The starting design is a nanobody that sits against a helical face of a GNAT family acetyltransferase. All structures and outcomes described here are computed predictions, with nothing measured in a laboratory. Residues are numbered sequentially along each chain, not by an antibody scheme.

Target sequence: MDISIFDIRDQDDVIALWRDCGLLTDKNDPYDDIRRKINHSPDLFFIGRRNGKIIATLMAGYEGRRGWINLLGVAPSAQKSGYGREIMHYAEKELAERGCIKINLQIRHTNKQAINFYQSLGYEEDLVLSMGKRL

Starting nanobody sequence: EVQLLESGGGLVQPGGSLRLSCAASGRSFSSYYMAWFRQAPGKERELVSEIAPNGNTNYADSVKGRFTISRDNSKNTLYLQMNSLKPEDTAVYYCNALLLEKRTVSDYWGQGTLVTVSS

Predicted starting complex, target first:
């Protein structure tokens, strides 16, 4: 799998992949999410390609204390090939090189498939409440 | 280029044990993320266990405490010790190697070895 940083010319294909993965919600505009990411830490927005096609995305973050994983998507046609594991290990290496020592992510409690996936990569539940507020 | 060859599969009774081996050819074995995957008939391929270059290991929840992954860098060999085997462990087991490079993740797969757990 070839890894590159997101380029604006990829936008429509990336949003289509997110739609196919069920990652889009009514509460977030994916075009705005991309615009904000490009303006903050674009070097942590990873695109995985095979044979010139976008098959995986990962939006990583590092706020100086914790790494974050958002919008991990693998094209449904490319699932079962371990591409999620591949792009996760790539992002973990990139975050570690920046001095990150712990990575956080959020999973809906009903998403057993995602929970099992991250646990197989050594992620564990932090026994805390996760809280959010829209600004 | 890396070539991977699994061995050690077979038929075993429930509660039994097997040890899988994966012989790797090529350079820099110690730099690879090594893993075992399995695929049961009609199911998706799933990660069973992995071992990182730094020696850290991870396990799927369904095998934790029963399976042990290990590697011998001097022999370029990956192992999976499988204890307390259950019928649901029946699958083709695949050796996998990942090499993380700048802008590329290269993956290599063996052809698989069949494990059957049946009374």
């Amino acid at each position: 799998m070839d890894i590159s940083i997101f380029d604006i010319r990829d936008q429509d294909d990336v949003i289509a992949l997110w739609r196919d993965c069920g990652l889009l919600t009514d509460k977030n505009d994916p075009y705005d999410d991309i615009r904000r990411k490009i303006n903050h830490s674009p070097d942590l927005f990873f695109i995985g390609r095979r044979n010139g096609k976008i098959i995986a995305t990962l939006m990583a973050g590092y706020e100086g204390r914790r790494g974050w994983i958002n919008l991990l998507g693998v094209a449904p046609s490319a699932q079962k090939s371990g591409y999620g594991r591949e792009i996760m290990h790539y992002a973990e290496k990139e975050l570690a090189e920046r001095g990150c020592i712990k990575i956080n992510l959020q999973i809906r409690h009903t998403n057993k498939q995602a929970i099992n996936f991250y646990q197989s990569l050594g992620y564990e539940e932090d026994l805390v409440l996760s809280m959010g507020k829209r600004l | 280029e890396v070539q991977l060859l699994e061995s050690g599969g077979g038929l075993v009774q429930p509660g039994g044990s097997l040890r899988l081996s994966c012989a790797a050819s090529g350079r820099s074995f110690s730099s690879y993320y090594m893993a075992w995957f399995r695929q049961a008939p009609g199911k998706e391929r799933e990660l069973v266990s992995e071992i990182a270059p730094n020696g850290n290991t991870n396990y799927a929840d369904s095998v934790k405490g029963r399976f042990t992954i290990s590697r011998d860098n001097s022999k370029n060999t990956l192992y999976l010790q499988m204890n307390s085997l259950k019928p649901e462990d029946t699958a083709v087991y695949y050796c996998n190697a990942l090499l993380l490079e700048k802008r590329t993740v290269s993956d290599y797969w063996g052809q698989g070895t069949l494990v059957t757990v049946s009374s």

The target's Arg85 is surrounded by the binder's Phe37, Leu47 and Leu98, and forms a salt bridge with Glu50 and a hydrogen bond with Asn96. On the same helix, the target's His89 hydrogen bonds to Glu50 and rests against Tyr33 and Leu100, the latter also reaching the target's Lys93.

In the binder's CDR3 loop, Arg103 and Val105 pair backbone to backbone with the target's Ile3 and Met1, respectively. Val105 also lies against the target's Glu86 and Tyr90, while Leu98 and Asp107 adjoin Glu86. Around the edges, the binder's Asn58 hydrogen bonds to the backbone of the target's Leu121, Leu47 meets Ser120, and Glu44 touches Lys80.

## Step 1: position 57

Replacing threonine 57 with alanine makes predicted binding stronger. Neither side chain at this CDR2 position keeps a steady contact with the target, so the contacts do not explain the gain. The Ala57 variant becomes the current lead.

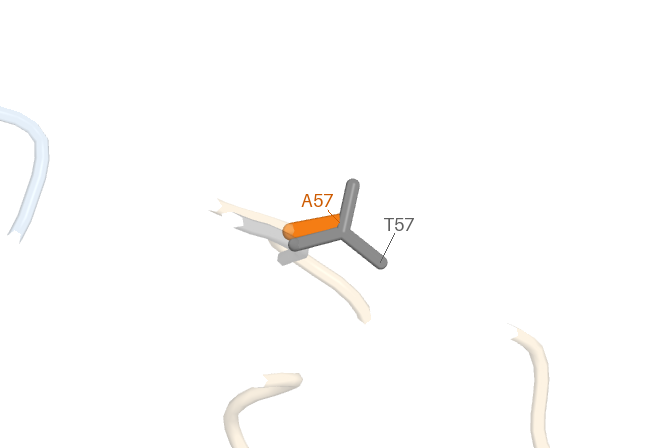
Threonine 57 to alanine, with the old side chain gray, the new one orange, and no target residue (blue in these close-ups) near enough to draw. Here and below, any dashes link polar atoms that lie close in one sampled model; the description keeps to bonds found in a majority of the models.

## Step 2: position 104

Threonine 104 to aspartate, set against the current lead, gives the lead a large advantage in predicted binding. This CDR3 threonine only brushes the target's Met1, Asp2 and Ile3, whereas aspartate puts a negative charge close to Asp2. Repulsion is a likely cause, and the binder's Leu98 also loses contact with the target's Arg85. New contacts from Lys102 to the target's Tyr90 and from Val105 to Ile3 do not compensate, and Thr104 stays.

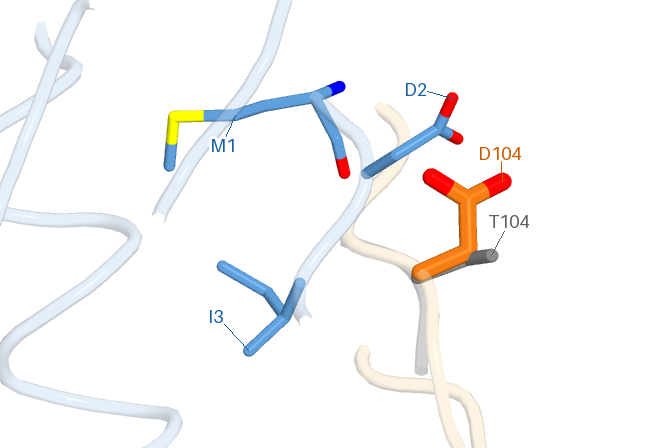
Threonine 104 to aspartate, beside the target's Met1, Asp2 and Ile3.

## Step 3: position 103

With arginine 103 to leucine, predicted binding moves sharply downward. This CDR3 position keeps its backbone pairing with the target's Ile3 and adds a backbone hydrogen bond to Tyr90. The binder's Thr104 also gains a hydrogen bond to the target's Asp2, and Val105 comes against Ile3. These added contacts do not account for the decline. Arg103 is retained.

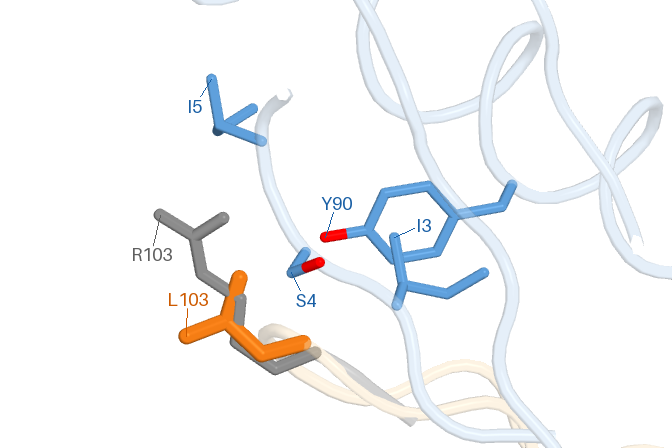
Arginine 103 to leucine, with the target's Ile3, Ser4, Ile5 and Tyr90.

## Step 4: position 58

Asparagine 58 to methionine makes predicted binding much weaker. Both side chains lie against the target's Leu121 and Gly122, but methionine cannot supply the amide's hydrogen bond to the Leu121 backbone, which probably matters. Elsewhere, the binder's Glu44 gains a salt bridge to Lys80 and Glu50 settles against His89, while Leu47 and Asp107 lose their packing with Arg85 and Glu86. The lead keeps Asn58 in CDR2.

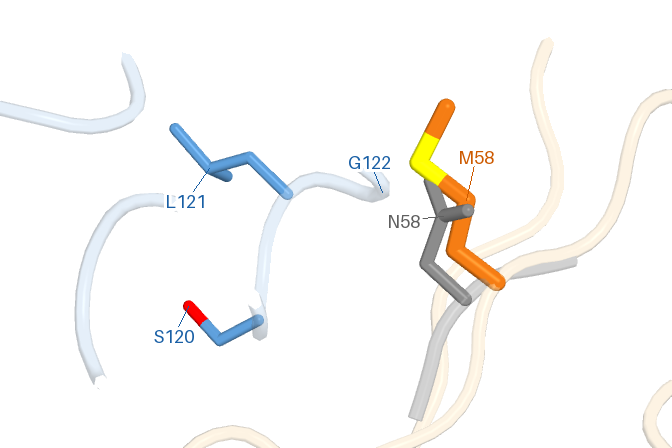
Asparagine 58 to methionine, near the target's Ser120, Leu121 and Gly122.

## Step 5: position 100

Between leucine 100 to glutamine and the current lead, predicted binding favors the lead by a wide margin. The CDR3 leucine rests on the target's His89 and Lys93, where a ring and a long aliphatic stem offer surface for a nonpolar partner. Polar glutamine may cover that surface poorly, although the variant cannot be placed reliably enough to tell. Leu100 remains.

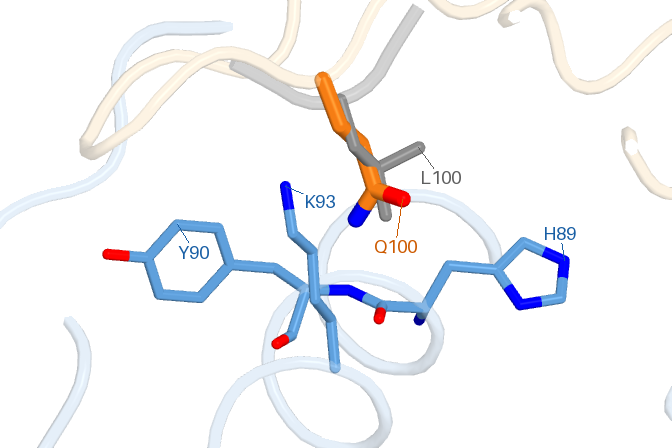
Leucine 100 to glutamine, with the target's His89, Tyr90 and Lys93.

## Step 6: position 59

For tyrosine 59 to isoleucine, the direction of predicted binding is downward. The CDR2 tyrosine grazes the target's Gln119 and Ser120, and isoleucine keeps no steady contact. So light a touch is an incomplete explanation, and the ring may also support the binder around neighboring Asn58. The replacement is dropped.

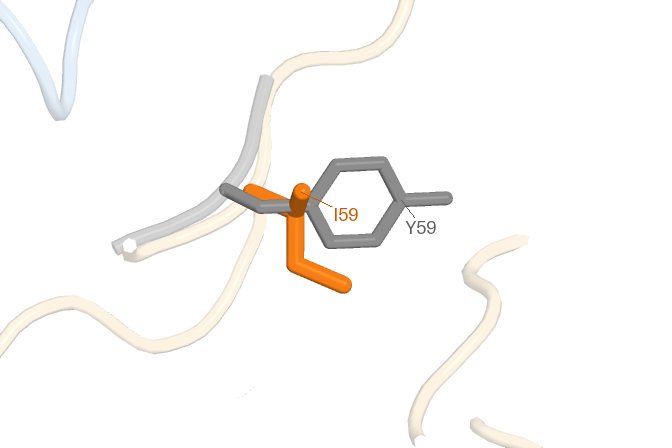
Tyrosine 59 to isoleucine, with no target residue close enough to show.

## Step 7: position 58

Asparagine 58 to lysine makes predicted binding far weaker. The model finds no dependable arrangement for this complex, so the lysine's contacts are unknown. Lysine can donate hydrogen bonds, but like methionine it is longer and more flexible than asparagine. Both results suggest that the target's Leu121 backbone suits a short, well-positioned amide. Asn58 stays.

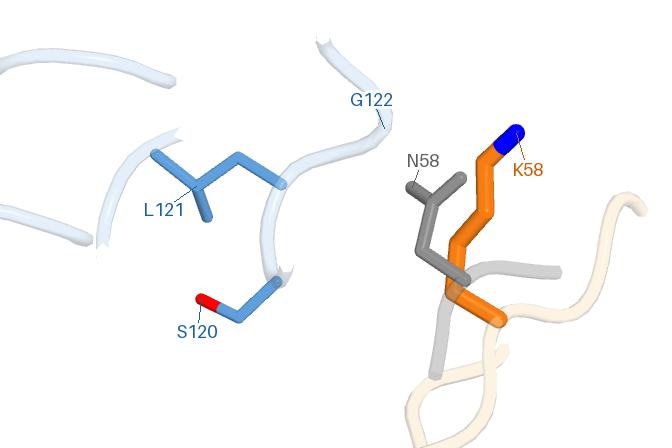
Asparagine 58 to lysine, near the target's Ser120, Leu121 and Gly122.

## Step 8: position 50

Glutamate 50 to proline against the current lead: the predicted advantage lies heavily with the lead. At the base of CDR2, glutamate engages both Arg85 and His89 of the target. Proline can form neither the salt bridge nor the side-chain hydrogen bond, and may also distort the binder's strand. The variant's placement is too uncertain to separate these causes. Glu50 is kept.

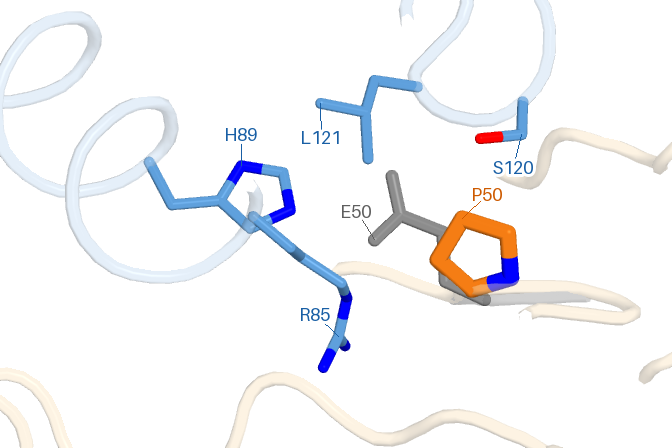
Glutamate 50 to proline, laid onto the earlier design's pose, with the target's Arg85, His89, Ser120 and Leu121.

## Step 9: position 35

Alanine 35 to proline sends predicted binding steeply downward. The alanine, at the end of CDR1, only skims the target's Arg85, and the variant has no trustworthy docked position. Proline is bulkier and lacks a backbone amide hydrogen, so it may crowd this spot or disturb the strand beneath the arginine. Ala35 remains.

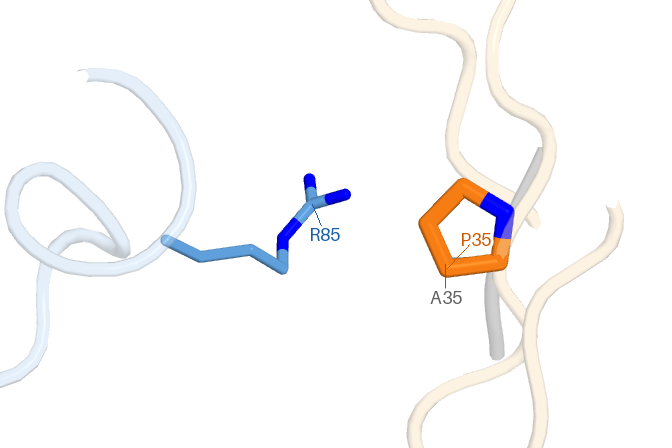
Alanine 35 to proline, beside the target's Arg85.

## Step 10: position 96

Asparagine 96 to phenylalanine makes predicted binding much weaker. At the base of CDR3, asparagine hydrogen bonds to the target's Arg85. Phenylalanine removes that polar partner and brings a large ring into an already enclosed space. Either could be responsible, since the model cannot settle on how the variant binds. The lead keeps Asn96.

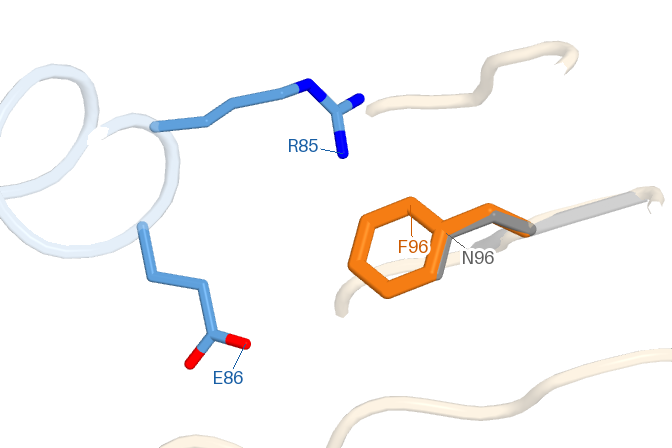
Asparagine 96 to phenylalanine, superimposed on the earlier design's pose, with the target's Arg85 and Glu86.

## Step 11: position 107

Comparing aspartate 107 to serine with the current lead, the advantage in predicted binding goes to the variant. The CDR3 aspartate presses against the target's Glu86, bringing like charges together, whereas the small, neutral serine makes only faint contact. Relief of that repulsion plausibly explains the gain, which comes even though the binder's Glu44 loses touch with Lys80. Ser107 joins Ala57 in the current lead.

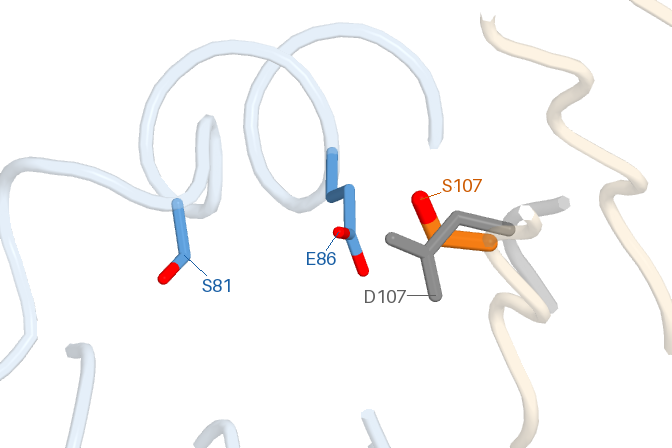
Aspartate 107 to serine, with the target's Ser81 and Glu86.

## Step 12: position 101

Glutamate 101 to arginine moves predicted binding in no clear direction. Both residues make only glancing contact with the target's Tyr90, although the binder's Lys102 gains a backbone hydrogen bond to it. Tolerance of a full charge reversal suggests that this CDR3 side chain contributes little. Glu101 stays.

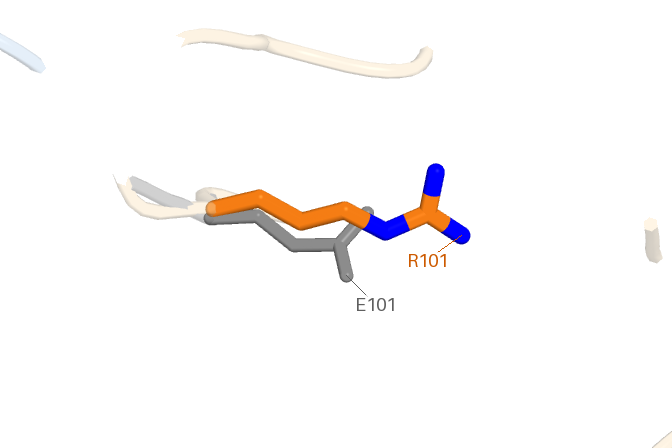
Glutamate 101 to arginine, with no target residue within drawing range.

## Step 13: position 103

Arginine 103 to phenylalanine leaves predicted binding about the same. The backbone pairing with the target's Ile3 persists, a backbone hydrogen bond to Tyr90 appears, and the binder's Glu44 returns to Lys80. The positive charge therefore seems dispensable. Leucine made the same backbone bonds in an earlier lead yet fared much worse, a difference the contacts do not resolve. Arg103 is retained.

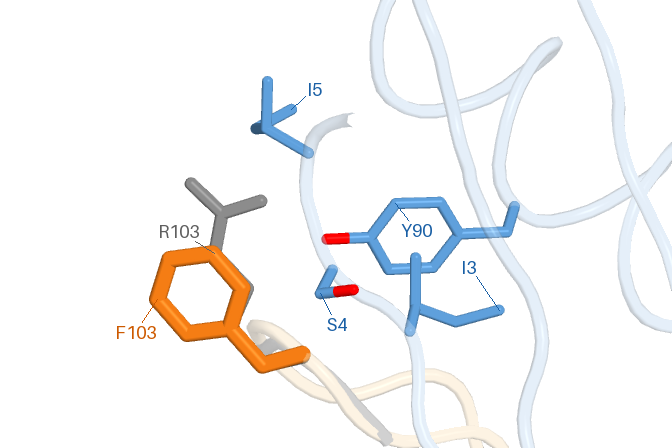
Arginine 103 to phenylalanine, with the target's Ile3, Ser4, Ile5 and Tyr90.

## Step 14: position 52

Alanine 52 to leucine versus the current lead comes out in the variant's favor for predicted binding. The CDR2 alanine has no steady target contact, while the longer leucine just reaches the target's His89. The binder's Glu44 also regains contact with Lys80. Extra nonpolar cover beside the histidine may help, though the contact is too light to be sure. Leu52 is carried forward with Ala57 and Ser107.

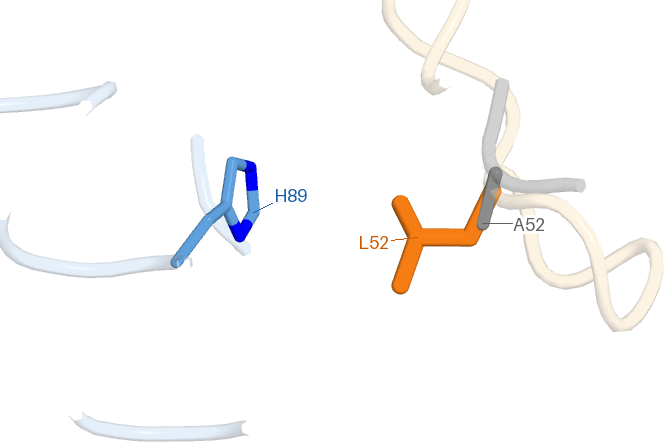
Alanine 52 to leucine, beside the target's His89.

## Step 15: position 34

For methionine 34 to threonine, predicted binding shifts neither up nor down appreciably. This CDR1 position has only marginal contact with the target's Arg85 before and after. Its side chain usually points into a nanobody's core, which would explain the indifference at the interface. Met34 remains.

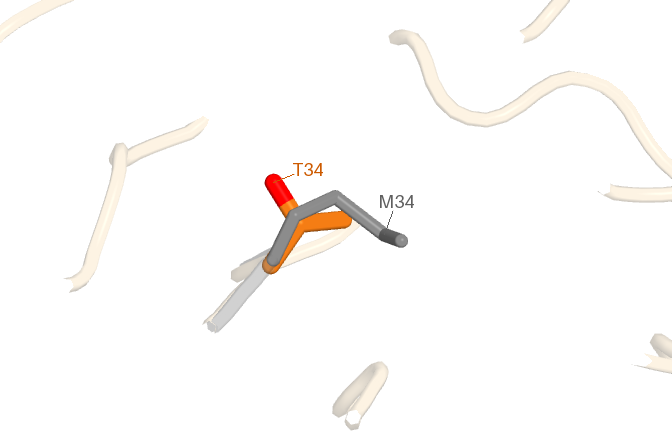
Methionine 34 to threonine, with no target residue near enough to appear.

## Step 16: position 107

Serine 107 to tyrosine makes predicted binding far weaker. Where serine hardly meets the target's Glu86, tyrosine lies firmly against it. Tyrosine is uncharged, so its bulk is the likelier problem. Together with the aspartate result, this suggests that the position needs to be both small and free of negative charge. Ser107 stays.

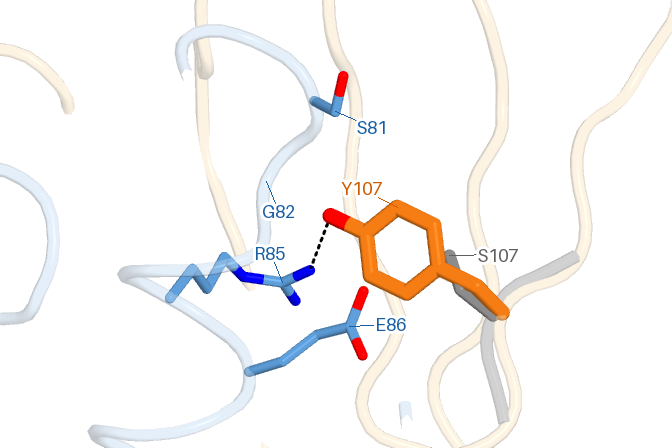
Serine 107 to tyrosine, with the target's Ser81, Gly82, Arg85 and Glu86.

## Step 17: position 34

Methionine 34 to leucine and the current lead are effectively tied in predicted binding. The slight contact with the target's Arg85 is unchanged. As with threonine, the result fits a side chain that takes little part in recognition. The lead keeps Met34.

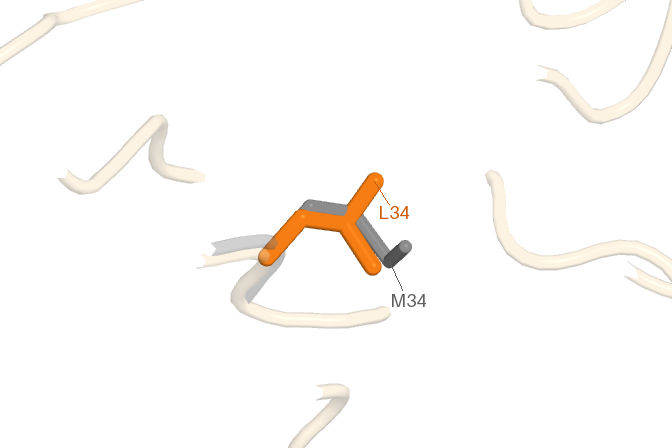
Methionine 34 to leucine, with no target residue close enough to draw.

## Step 18: position 35

With alanine 35 to aspartate, predicted binding falls steeply. Alanine only skims the target's Arg85, whereas aspartate presses against it and forms a salt bridge, and the binder's Glu50 gains contact with Leu121. However, Glu50 already pairs with that arginine, and burying another carboxylate nearby may cost more in lost hydration and repulsion than the bridge returns. Along with proline, this points to a tight position suited to alanine, which is retained.

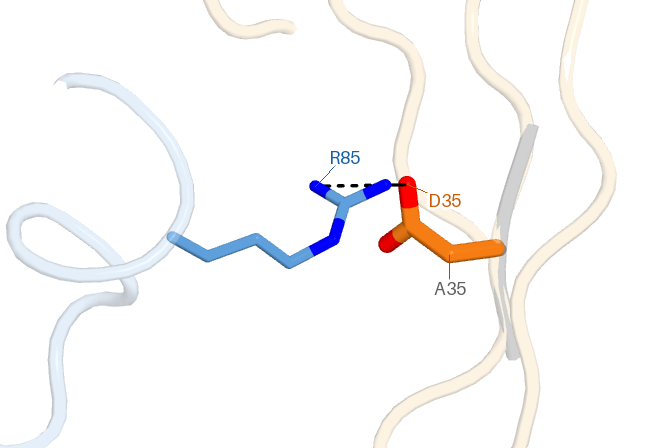
Alanine 35 to aspartate, beside the target's Arg85.

## The resulting design

The best design overall is the lead from step 14, combining threonine 57 to alanine, aspartate 107 to serine and alanine 52 to leucine. Its predicted binding is far stronger than that of the start, and its interface is modelled with confidence. The central contacts are preserved, the like-charge pairing at the target's Glu86 is gone, and the binder's Glu44 now forms a salt bridge with Lys80.

Final nanobody sequence: EVQLLESGGGLVQPGGSLRLSCAASGRSFSSYYMAWFRQAPGKERELVSEILPNGNANYADSVKGRFTISRDNSKNTLYLQMNSLKPEDTAVYYCNALLLEKRTVSSYWGQGTLVTVSS

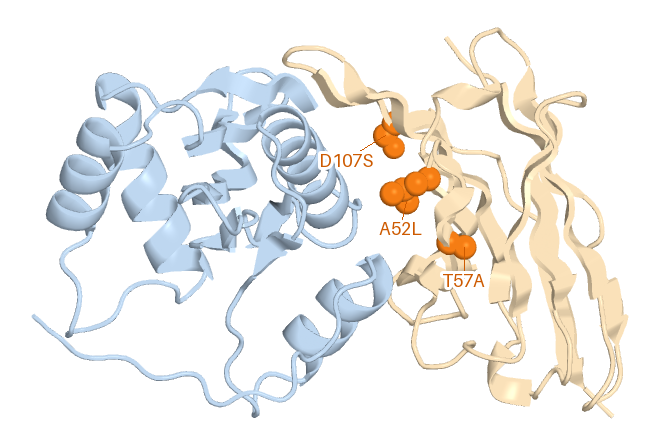
The whole final complex, with the target pale blue, the binder pale orange, and side chains that differ from the start shown as orange spheres.

## What the target favors

The predictions favor a binder built around the target's Arg85 and His89. Glutamate at binder position 50 serves both, with asparagine at 96 as a further polar partner for the arginine and a small alanine at 35. Leucine at 100 suits His89 and Lys93, and leucine at 52 may add cover nearby. Tyr33, Phe37, Leu47 and Leu98 complete this surface, although they were not varied.

At the edges, the predictions favor asparagine at binder position 58 for the target's Leu121 backbone, tyrosine at 59, and a small neutral residue at 107 facing Glu86. Alanine is preferred to threonine at 57 for reasons that remain unclear. Positions 103 and 105 pair with the target's first strand through their backbones, with 103 accepting arginine or phenylalanine but not leucine. Positions 34 and 101 tolerate the replacements tried.

The models disfavor acidic side chains facing the target's Asp2 or Glu86, an extra acid at binder position 35, large rings at 96 or 107, and proline at 35 or 50. Added contacts, even a salt bridge, do not by themselves improve predicted binding to this target.